# Mutating an antibody Fv against FhaB

The target is the FHA domain-containing protein FhaB, from Micrococcaceae.

Target sequence: MKQQAHQLVVVEGPLKGTTLPLAASPILLGRAQEATLVLEDDYASGRHARLFPQGSRWFIEDLGSTNGTYLADQQLTRALPVELGVPVRIGKTVIELRA

Starting Fv, numbered sequentially along each chain: VH: DVQLQESGPSLVKPSQTLSLTCSVTGDSITKDLWSWIRKFPGNRLEYMGYVDDDGGTKYNPSLKSRISITRDTSKNQYYLDLNSVTTEDTATYYCANLVFDYWGQGTLVTVSA VL: DIVLTQSPATLSVTPGNSVSLSCRASQSISEYLHWYQQKSHESPRLLIKFADELESGIPSRFSGSGSGTDFTLSINSVETEDFGMYFCQQAYRGLKTFGGGTKLEIK

This is the structural model for those sequences.
């Protein structure tokens, strides 16, 4: 049985080691104060990307950021599901979803 | 760019199985989750269910005993089977990805003796 | 199941006037409410996501508001291409559900 994602972990960047639980609510990532995870990252936009649950997966979506959002080193052009342990890059910050 | 196209019969007799194919081009179906939706006469929409990127499924409880959604990754296609149809299953059937970025054009299936 | 109730069922309007369409959820869905337009013989088209976020490429005369159980789609200065069906859809929990739709038609 494939494990469900239960936390977001920052694996690279100024906030390395930060964890955030994945519940039912979307997670806004960016430099803006209203973000769920407020990034300390000069290369991130204010409202950069959003993680949100749909069906059996979590999806990552770029919100029109200046520098783009990258899933496994490919720039997102639409919301896509994120597998456990697959890196998502926002500026210099890299996150992963973990069980 | 991702495109979806439904195909299958336009007429099905009551008690038979309605079987439809969604052909996906422009990306691999293994990269997303894929849905079936139907629109009844009178414009009511019903979400039928999805197949996920590992082949797992989730179905509308109202259809649970009659519905099956499957896929063939080598053909980049996914399928709807709806068993034991009645005239109340007459609808336009759509395939779409889970977050509804892309939709097929829809196919009308009439259930009639 | 989360039931979405749209009103009115039909709304007749003269082009140039403004309208508001209502969607009410049977329980709180926070801001996880999307609005779609569907014209005859076409697939649904996303207009507003997460209650108030205008989708790229959608005219600014469309706007959304609300949270919890009460949501509104507003169209300022309706144009002739705006006539058709409008559906709300919840993405909060469980399988997705749609409202019954509002038909926007020329007066």
């Amino acid at each position: 049985m494939k494990q469900q994602a239960h936390q977001l972990v920052v694996v690279e960047g100024p906030l390395k080691g930060t964890t955030l639980p994945l519940a039912a609510s979307p997670i806004l990532l960016g430099r803006a104060q209203e973000a769920t995870l407020v990034l300390e990252d000069d290369y991130a936009s204010g409202r950069h990307a959003r993680l949100f649950p749909q069906g059996s997966r979590w999806f990552i979506e770029d919100l029109g950021s200046t520098n783009g959002t990258y899933l496994a080193d490919q720039q997102l052009t639409r919301a896509l599901p994120v597998e456990l342990g697959v890196p998502v890059r926002i500026g210099k910050t890299v996150i992963e979803l973990r069980a | 760019d991702v495109q979806l196209q439904e195909s299958g019969p336009s007429l099905v007799k009551p008690s038979q199985t309605l079987s439809l194919t969604c052909s996906v081009t422009g990306d691999s179906i293994t990269k997303d989750l894929w849905s079936w939706i139907r629109k009844f006469p009178g414009n009511r929409l019903e979400y039928m269910g999805y197949v996920d990127d590992d082949g797992g499924t989730k179905y509308n409880p109202s259809l649970k005993s009659r519905i099956s959604i499957t896929r063939d990754t080598s053909k980049n296609q996914y399928y709807l089977d709806l068993n034991s149809v009645t005239t109340e299953d007459t609808a336009t059937y759509y395939c779409a990805n889970l977050v509804f970025d892309y939709w097929g054009q829809g196919t009308l299936v009439t259930v009639s003796a | 199941d989360i039931v979405l109730t749209q009103s009115p069922a039909t709304l007749s309007v003269t082009p140039g006037n403004s309208v508001s369409l209502s969607c009410r959820a049977s329980q709180s869905i926070s801001e996880y409410l999307h609005w779609y337009q569907q014209k005859s013989h076409e697939s649904p088209r996303l207009l507003i996501k997460f209650a108030d976020e205008l989708e790229s490429g959608i005219p600014s005369r469309f706007s959304g508001s609300g949270s919890g159980t009460d949501f509104t789609l507003s169209i300022n200065s309706v144009e002739t291409e705006d006539f058709g069906m409008y559906f709300c859809q919840q993405a909060y929990r469980g399988l997705k559900t749609f409202g019954g739709g509002t038909k926007l038609e020329i007066k």

All structures here are computer models, and their binding effects are predicted rather than measured.

## Heavy-chain Val99 to Ala

Can alanine replace this CDR-H3 valine? Predicted affinity falls sharply. Val99 rests against the target's Phe52, Gln54 and Phe59, and the mutant cannot be placed reliably. Alanine is probably too small to cover that largely aromatic patch. The starting design remains the incumbent, the best so far.

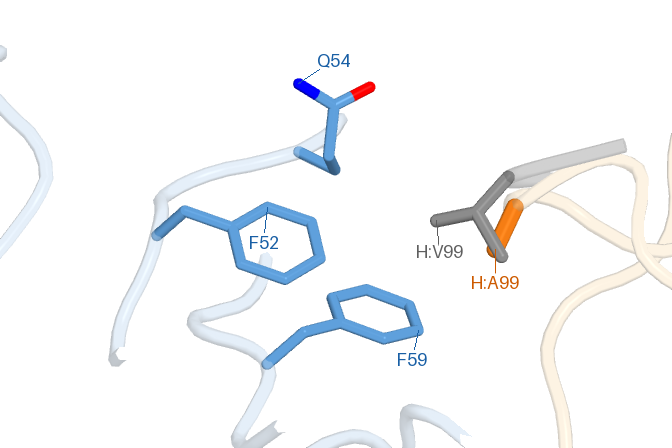
Heavy-chain Val99 to Ala (old side chain gray, new orange), with target Phe52, Gln54 and Phe59 in blue. In every panel, a dashed line is a polar contact in that particular model; the text goes by what most predictions agree on, which may be fewer bonds.

## Heavy-chain Tyr50 to Trp, light-chain Tyr32 to Phe

What if two tyrosines become other aromatics? The pair lowers predicted affinity. Heavy-chain Tyr50 touches target Gly55 and hydrogen-bonds to the Ser56 backbone, while light-chain Tyr32 does likewise with target Pro26 and the Ala24 backbone. The mutant's pose is uncertain, and neither mutation can be blamed alone.

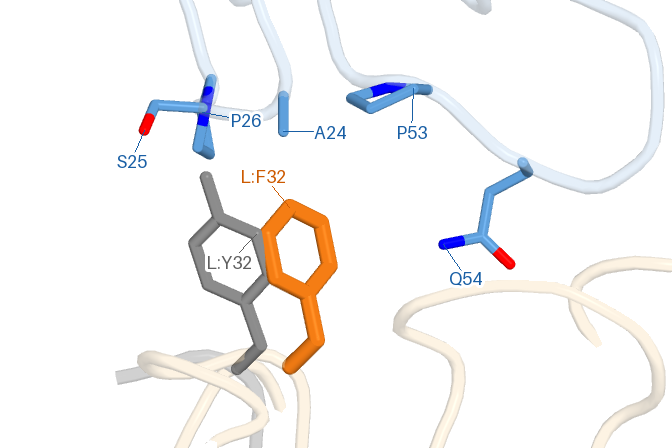
Light-chain Tyr32 to Phe, with target Ala24, Pro26 and Pro53.

## Light-chain Ala91 to Ser and Tyr92 to Phe

Does adding one hydroxyl and removing another matter in CDR-L3? Predicted affinity hardly moves, so the incumbent stays. Ala91's backbone hydrogen bond to target Gln54 gives way to a glancing contact, suggesting that the bond is dispensable. Neither ring at position 92 steadily engages the target.

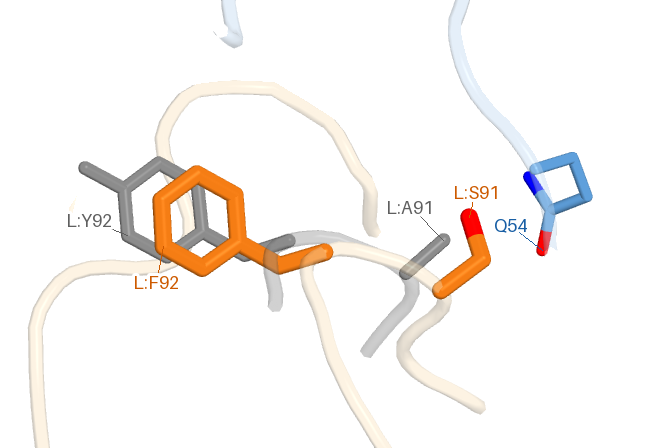
Light-chain Ala91 to Ser and Tyr92 to Phe, with target Gln54.

## Heavy-chain Asp32 to Asn and Tyr102 to Asn

How do two asparagines fare? There is a large fall in predicted affinity. Both original residues hold target Arg78, Asp32 through a salt bridge and Tyr102 through packing. No dependable pose emerges, but losing a charge and a ring together plausibly loosens that hold.

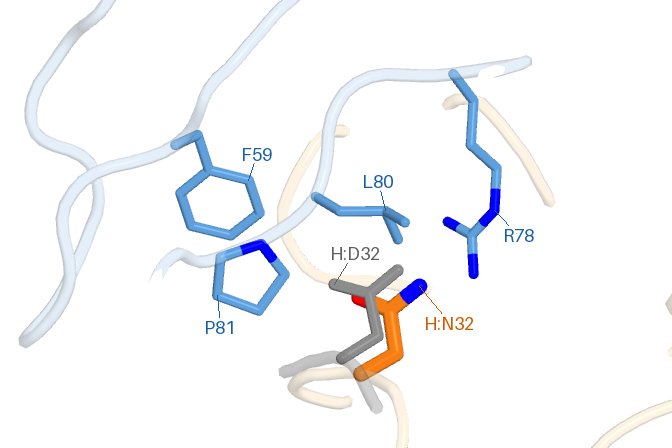
Heavy-chain Asp32 to Asn, with target Phe59, Arg78, Leu80 and Pro81.

## Heavy-chain Tyr102 to Asp

Would an acid suit position 102? Predicted affinity falls steeply. Aspartate could in principle pair with target Arg78, but it lacks the broad surface that tyrosine lays against that residue. The mutant's placement is unresolved, though the result suggests that reach and packing matter more here than opposite charge.

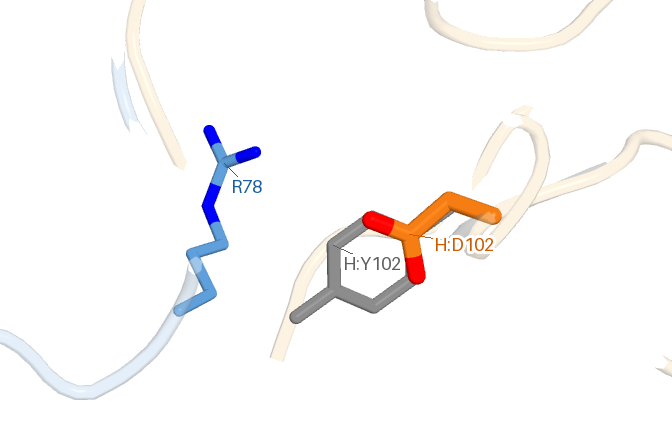
Heavy-chain Tyr102 to Asp, with target Arg78.

## Heavy-chain Asp54 to Asn and Tyr102 to Asp

What if that same aspartate comes with one less acid in CDR-H2? Again, predicted affinity drops far below the incumbent's. Neutral asparagine cannot reproduce Asp54's salt bridges to target Lys2 and Arg57, and the complex is poorly defined. Since Tyr102 to Asp is so damaging alone, the cost at position 54 is unknown.

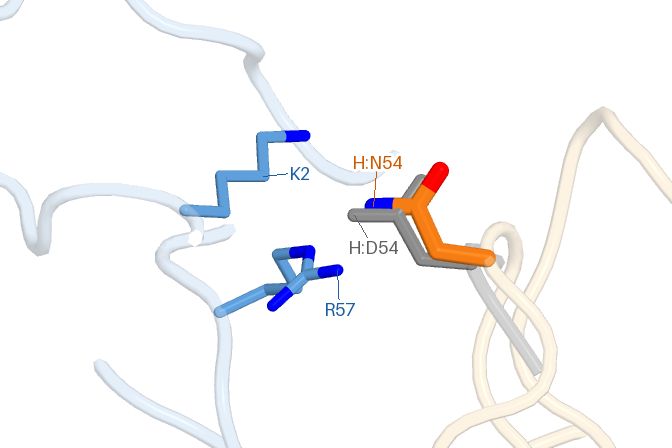
Heavy-chain Asp54 to Asn, with target Lys2 and Arg57.

## Light-chain Lys96 to Ser

What does shortening this CDR-L3 lysine do? Predicted affinity rises, and the mutant becomes the incumbent. Lys96 hydrogen-bonds to target Gln54, which serine only brushes. Gln54 gains a bond to the backbone of heavy-chain Leu98 and loses one to light-chain Ala91, while heavy-chain Leu33 leaves target Phe59. The smaller side chain may let Gln54 settle against CDR-H3.

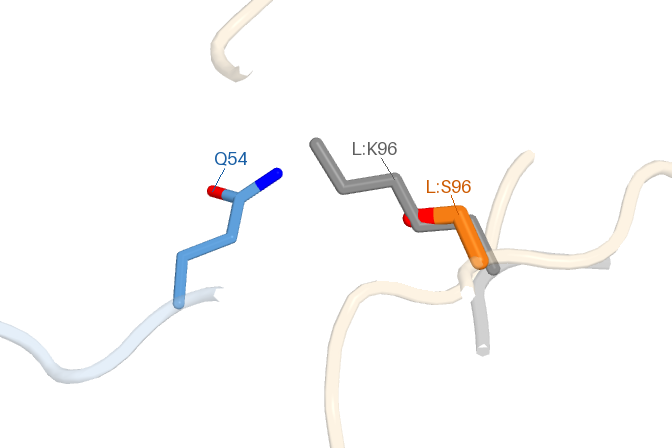
Light-chain Lys96 to Ser, with target Gln54.

## Heavy-chain Tyr102 to Arg, light-chain Glu53 to Ser

What comes of adding a base and removing an acid? Together they raise predicted affinity, and both are kept. Heavy-chain Arg102 still lies against target Arg78, despite their like charges, and adds a hydrogen bond to the Thr77 backbone. Light-chain Ser53 trades salt bridges with target Arg47 and Arg50 for a hydrogen bond to Arg50.

Elsewhere, heavy-chain Asp32 picks up packing with target Leu80, and heavy-chain Tyr50 loses its hydrogen bond. The new contacts around Arg78 may outweigh the losses, but neither mutation is tested alone.

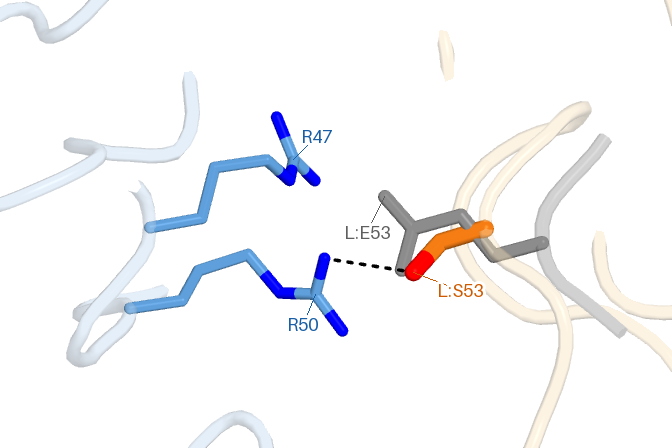
Light-chain Glu53 to Ser, with target Arg47 and Arg50.

## Heavy-chain Asp27 to Glu

Does a longer acid suit this CDR-H1 position? Predicted affinity falls. The salt bridge to target Arg78 survives and heavy-chain Tyr50 regains its hydrogen bond. However, heavy-chain Arg102 loses its bond to target Thr77 and sits close to Arg78's positive charge, and heavy-chain Asp32 slips off target Leu80. The extra methylene seems to disturb the whole cluster.

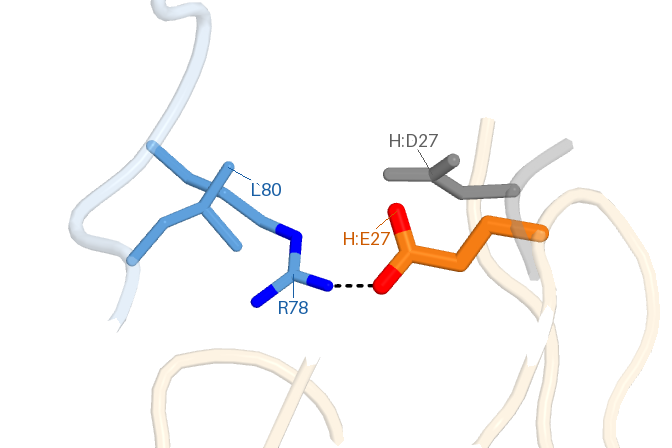
Heavy-chain Asp27 to Glu, with target Arg78 and Leu80.

## Heavy-chain Leu33 to Phe and Tyr50 to Ile

Can one position gain a ring while another loses one? The result is a steep fall in predicted affinity. In the incumbent, Leu33 nestles against target Arg57 and Pro81, while Tyr50 only grazes target Gly55. Phenylalanine might crowd its site, but with paired mutations and no trustworthy pose, that is a guess.

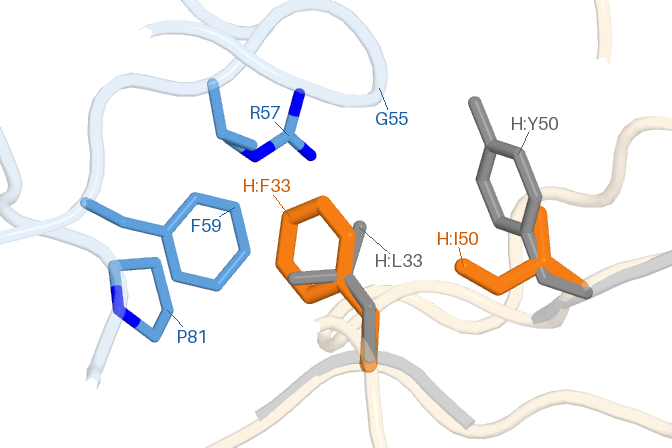
Heavy-chain Leu33 to Phe and Tyr50 to Ile, with target Gly55, Arg57, Phe59 and Pro81.

## Light-chain Tyr32 to Ile

Does this CDR-L1 position need tyrosine? Predicted affinity is about level, and the mutation is not kept. Isoleucine retains contact with target Pro26 but gives up Pro53 and Ala24, including the backbone hydrogen bond. Heavy-chain bonds to target Gln74 and Thr77 also disappear. The contacts do not explain why these losses cost so little.

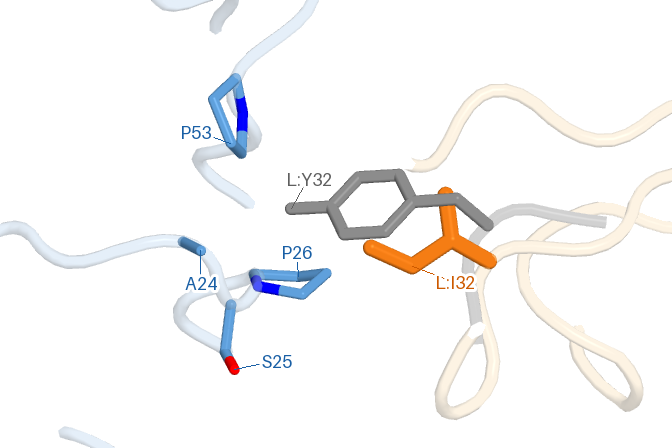
Light-chain Tyr32 to Ile, with target Ala24, Ser25, Pro26 and Pro53.

## Heavy-chain Lys31 to Arg, light-chain Tyr32 to Phe

How about a conservative swap in each chain? Predicted affinity rises, giving a new incumbent. Heavy-chain Arg31 exchanges lysine's hydrogen bond to target Gln74 for faint contacts with Leu71, Gln74, Leu80 and Pro81. Light-chain Phe32 stays against target Pro26 and Pro53 but releases Ala24. These contacts offer no clear reason for the gain, which belongs to the pair.

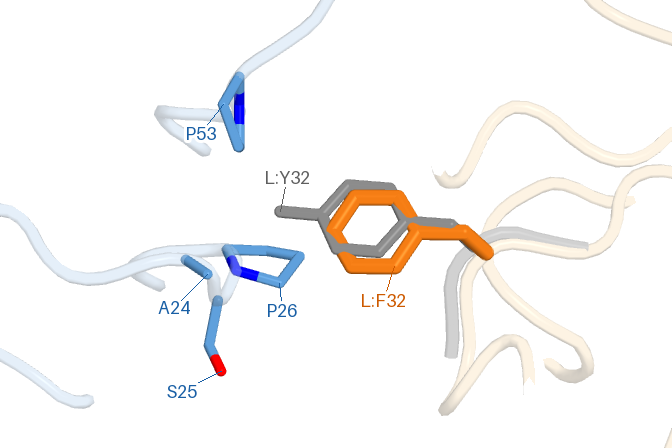
Light-chain Tyr32 to Phe, with target Ala24, Ser25, Pro26 and Pro53.

## Heavy-chain Asp32 to Glu, light-chain Ser53 to Ala

What follows from lengthening an acid and deleting a hydroxyl? Predicted affinity falls a long way. Heavy-chain Glu32 keeps the salt bridge to target Arg78, but light-chain Ala53 cannot hydrogen-bond to target Arg50. Heavy-chain Asp1 and Arg102 lose their bonds to target Thr77, and heavy-chain Asp52 its bridge to target Arg57. As at position 27, a longer acid may displace its neighbors, though the missing hydroxyl could also contribute.

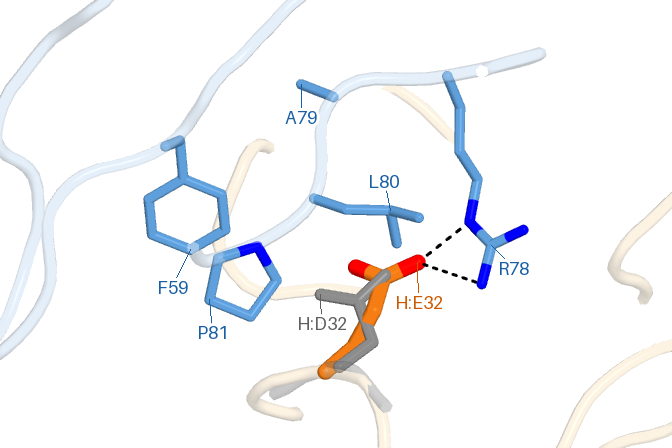
Heavy-chain Asp32 to Glu, with target Phe59, Arg78, Leu80 and Pro81.

## Heavy-chain Arg31 to Lys and Asp101 to Pro

What if lysine returns and proline enters CDR-H3? This mutant's predicted affinity falls heavily, and its pose is unclear. Arg31 only skims the target, as does Asp101 near target Arg78 and Ala79. Earlier incumbents tolerate Lys31, so the likelier cause is proline restricting the loop's backbone.

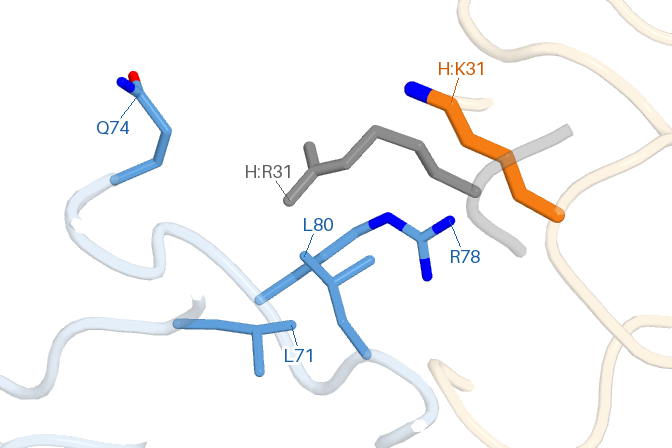
Heavy-chain Arg31 to Lys, with target Leu71, Gln74, Arg78 and Leu80.

## Heavy-chain Asp32 to His, light-chain Tyr92 to Leu

Can histidine and leucine serve here? They bring a large drop in predicted affinity. Light-chain Tyr92 has no lasting target contact, whereas heavy-chain Asp32 pairs with target Arg78 and touches Leu80. Suspicion therefore rests on the bulkier, mostly neutral histidine, although there is no reliable pose to check.

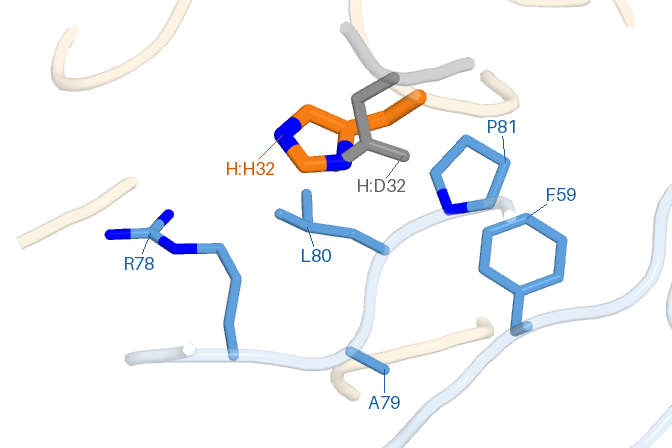
Heavy-chain Asp32 to His, with target Phe59, Arg78, Leu80 and Pro81.

## Light-chain Ser53 to Asn and Ala91 to Leu

What do two larger side chains do? Predicted affinity falls sharply. Asn53 preserves the hydrogen bond to target Arg50, and Leu91 turns a marginal contact with target Gln54 into packing and a backbone hydrogen bond. Light-chain Phe50 does lose touch with target Pro26, but the contacts hardly account for so large a fall.

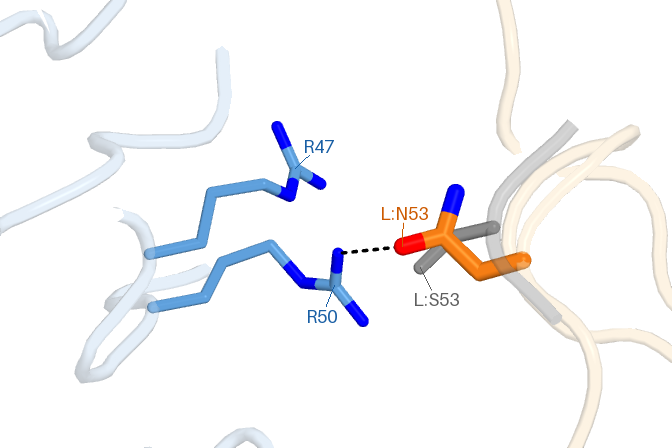
Light-chain Ser53 to Asn, with target Arg47 and Arg50.

## The final design

The best design carries heavy-chain Lys31 to Arg and Tyr102 to Arg, plus light-chain Tyr32 to Phe, Glu53 to Ser and Lys96 to Ser. Its predicted affinity is far above the starting design's, and its interface is modelled with confidence.

Final sequence: VH: DVQLQESGPSLVKPSQTLSLTCSVTGDSITRDLWSWIRKFPGNRLEYMGYVDDDGGTKYNPSLKSRISITRDTSKNQYYLDLNSVTTEDTATYYCANLVFDRWGQGTLVTVSA VL: DIVLTQSPATLSVTPGNSVSLSCRASQSISEFLHWYQQKSHESPRLLIKFADSLESGIPSRFSGSGSGTDFTLSINSVETEDFGMYFCQQAYRGLSTFGGGTKLEIK

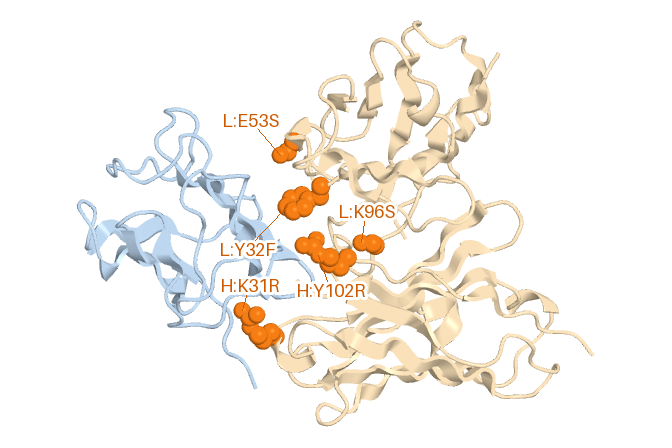
The final complex, with the target pale blue, the binder pale orange and the mutated side chains as orange spheres.

## What FhaB wants from a binder

The predictions favor surrounding target Arg78 with short acids at heavy-chain 27 and 32 and a long side chain at heavy-chain 102, where arginine also reaches the target's Thr77 backbone. They favor hydrophobic cover for target Phe52 and Phe59, supplied by heavy-chain Leu98 and Val99 and light-chain Phe50. Heavy-chain Asp52, Asp53 and Asp54 meet the basic patch of target Lys2 and Arg57, though their individual worth is untested.

In the light chain, the models prefer serine to lysine at 96. Position 32 covers target Pro26 without needing a hydroxyl, and the best design offers target Arg50 a small polar residue at 53.

The predictions argue against shrinking heavy-chain Val99, lengthening heavy-chain Asp27 or putting aspartate at heavy-chain 102. Paired mutants also caution against replacing heavy-chain Asp32 or Tyr50, placing proline at heavy-chain 101, and adding bulk at heavy-chain 33 or light-chain 53 and 91.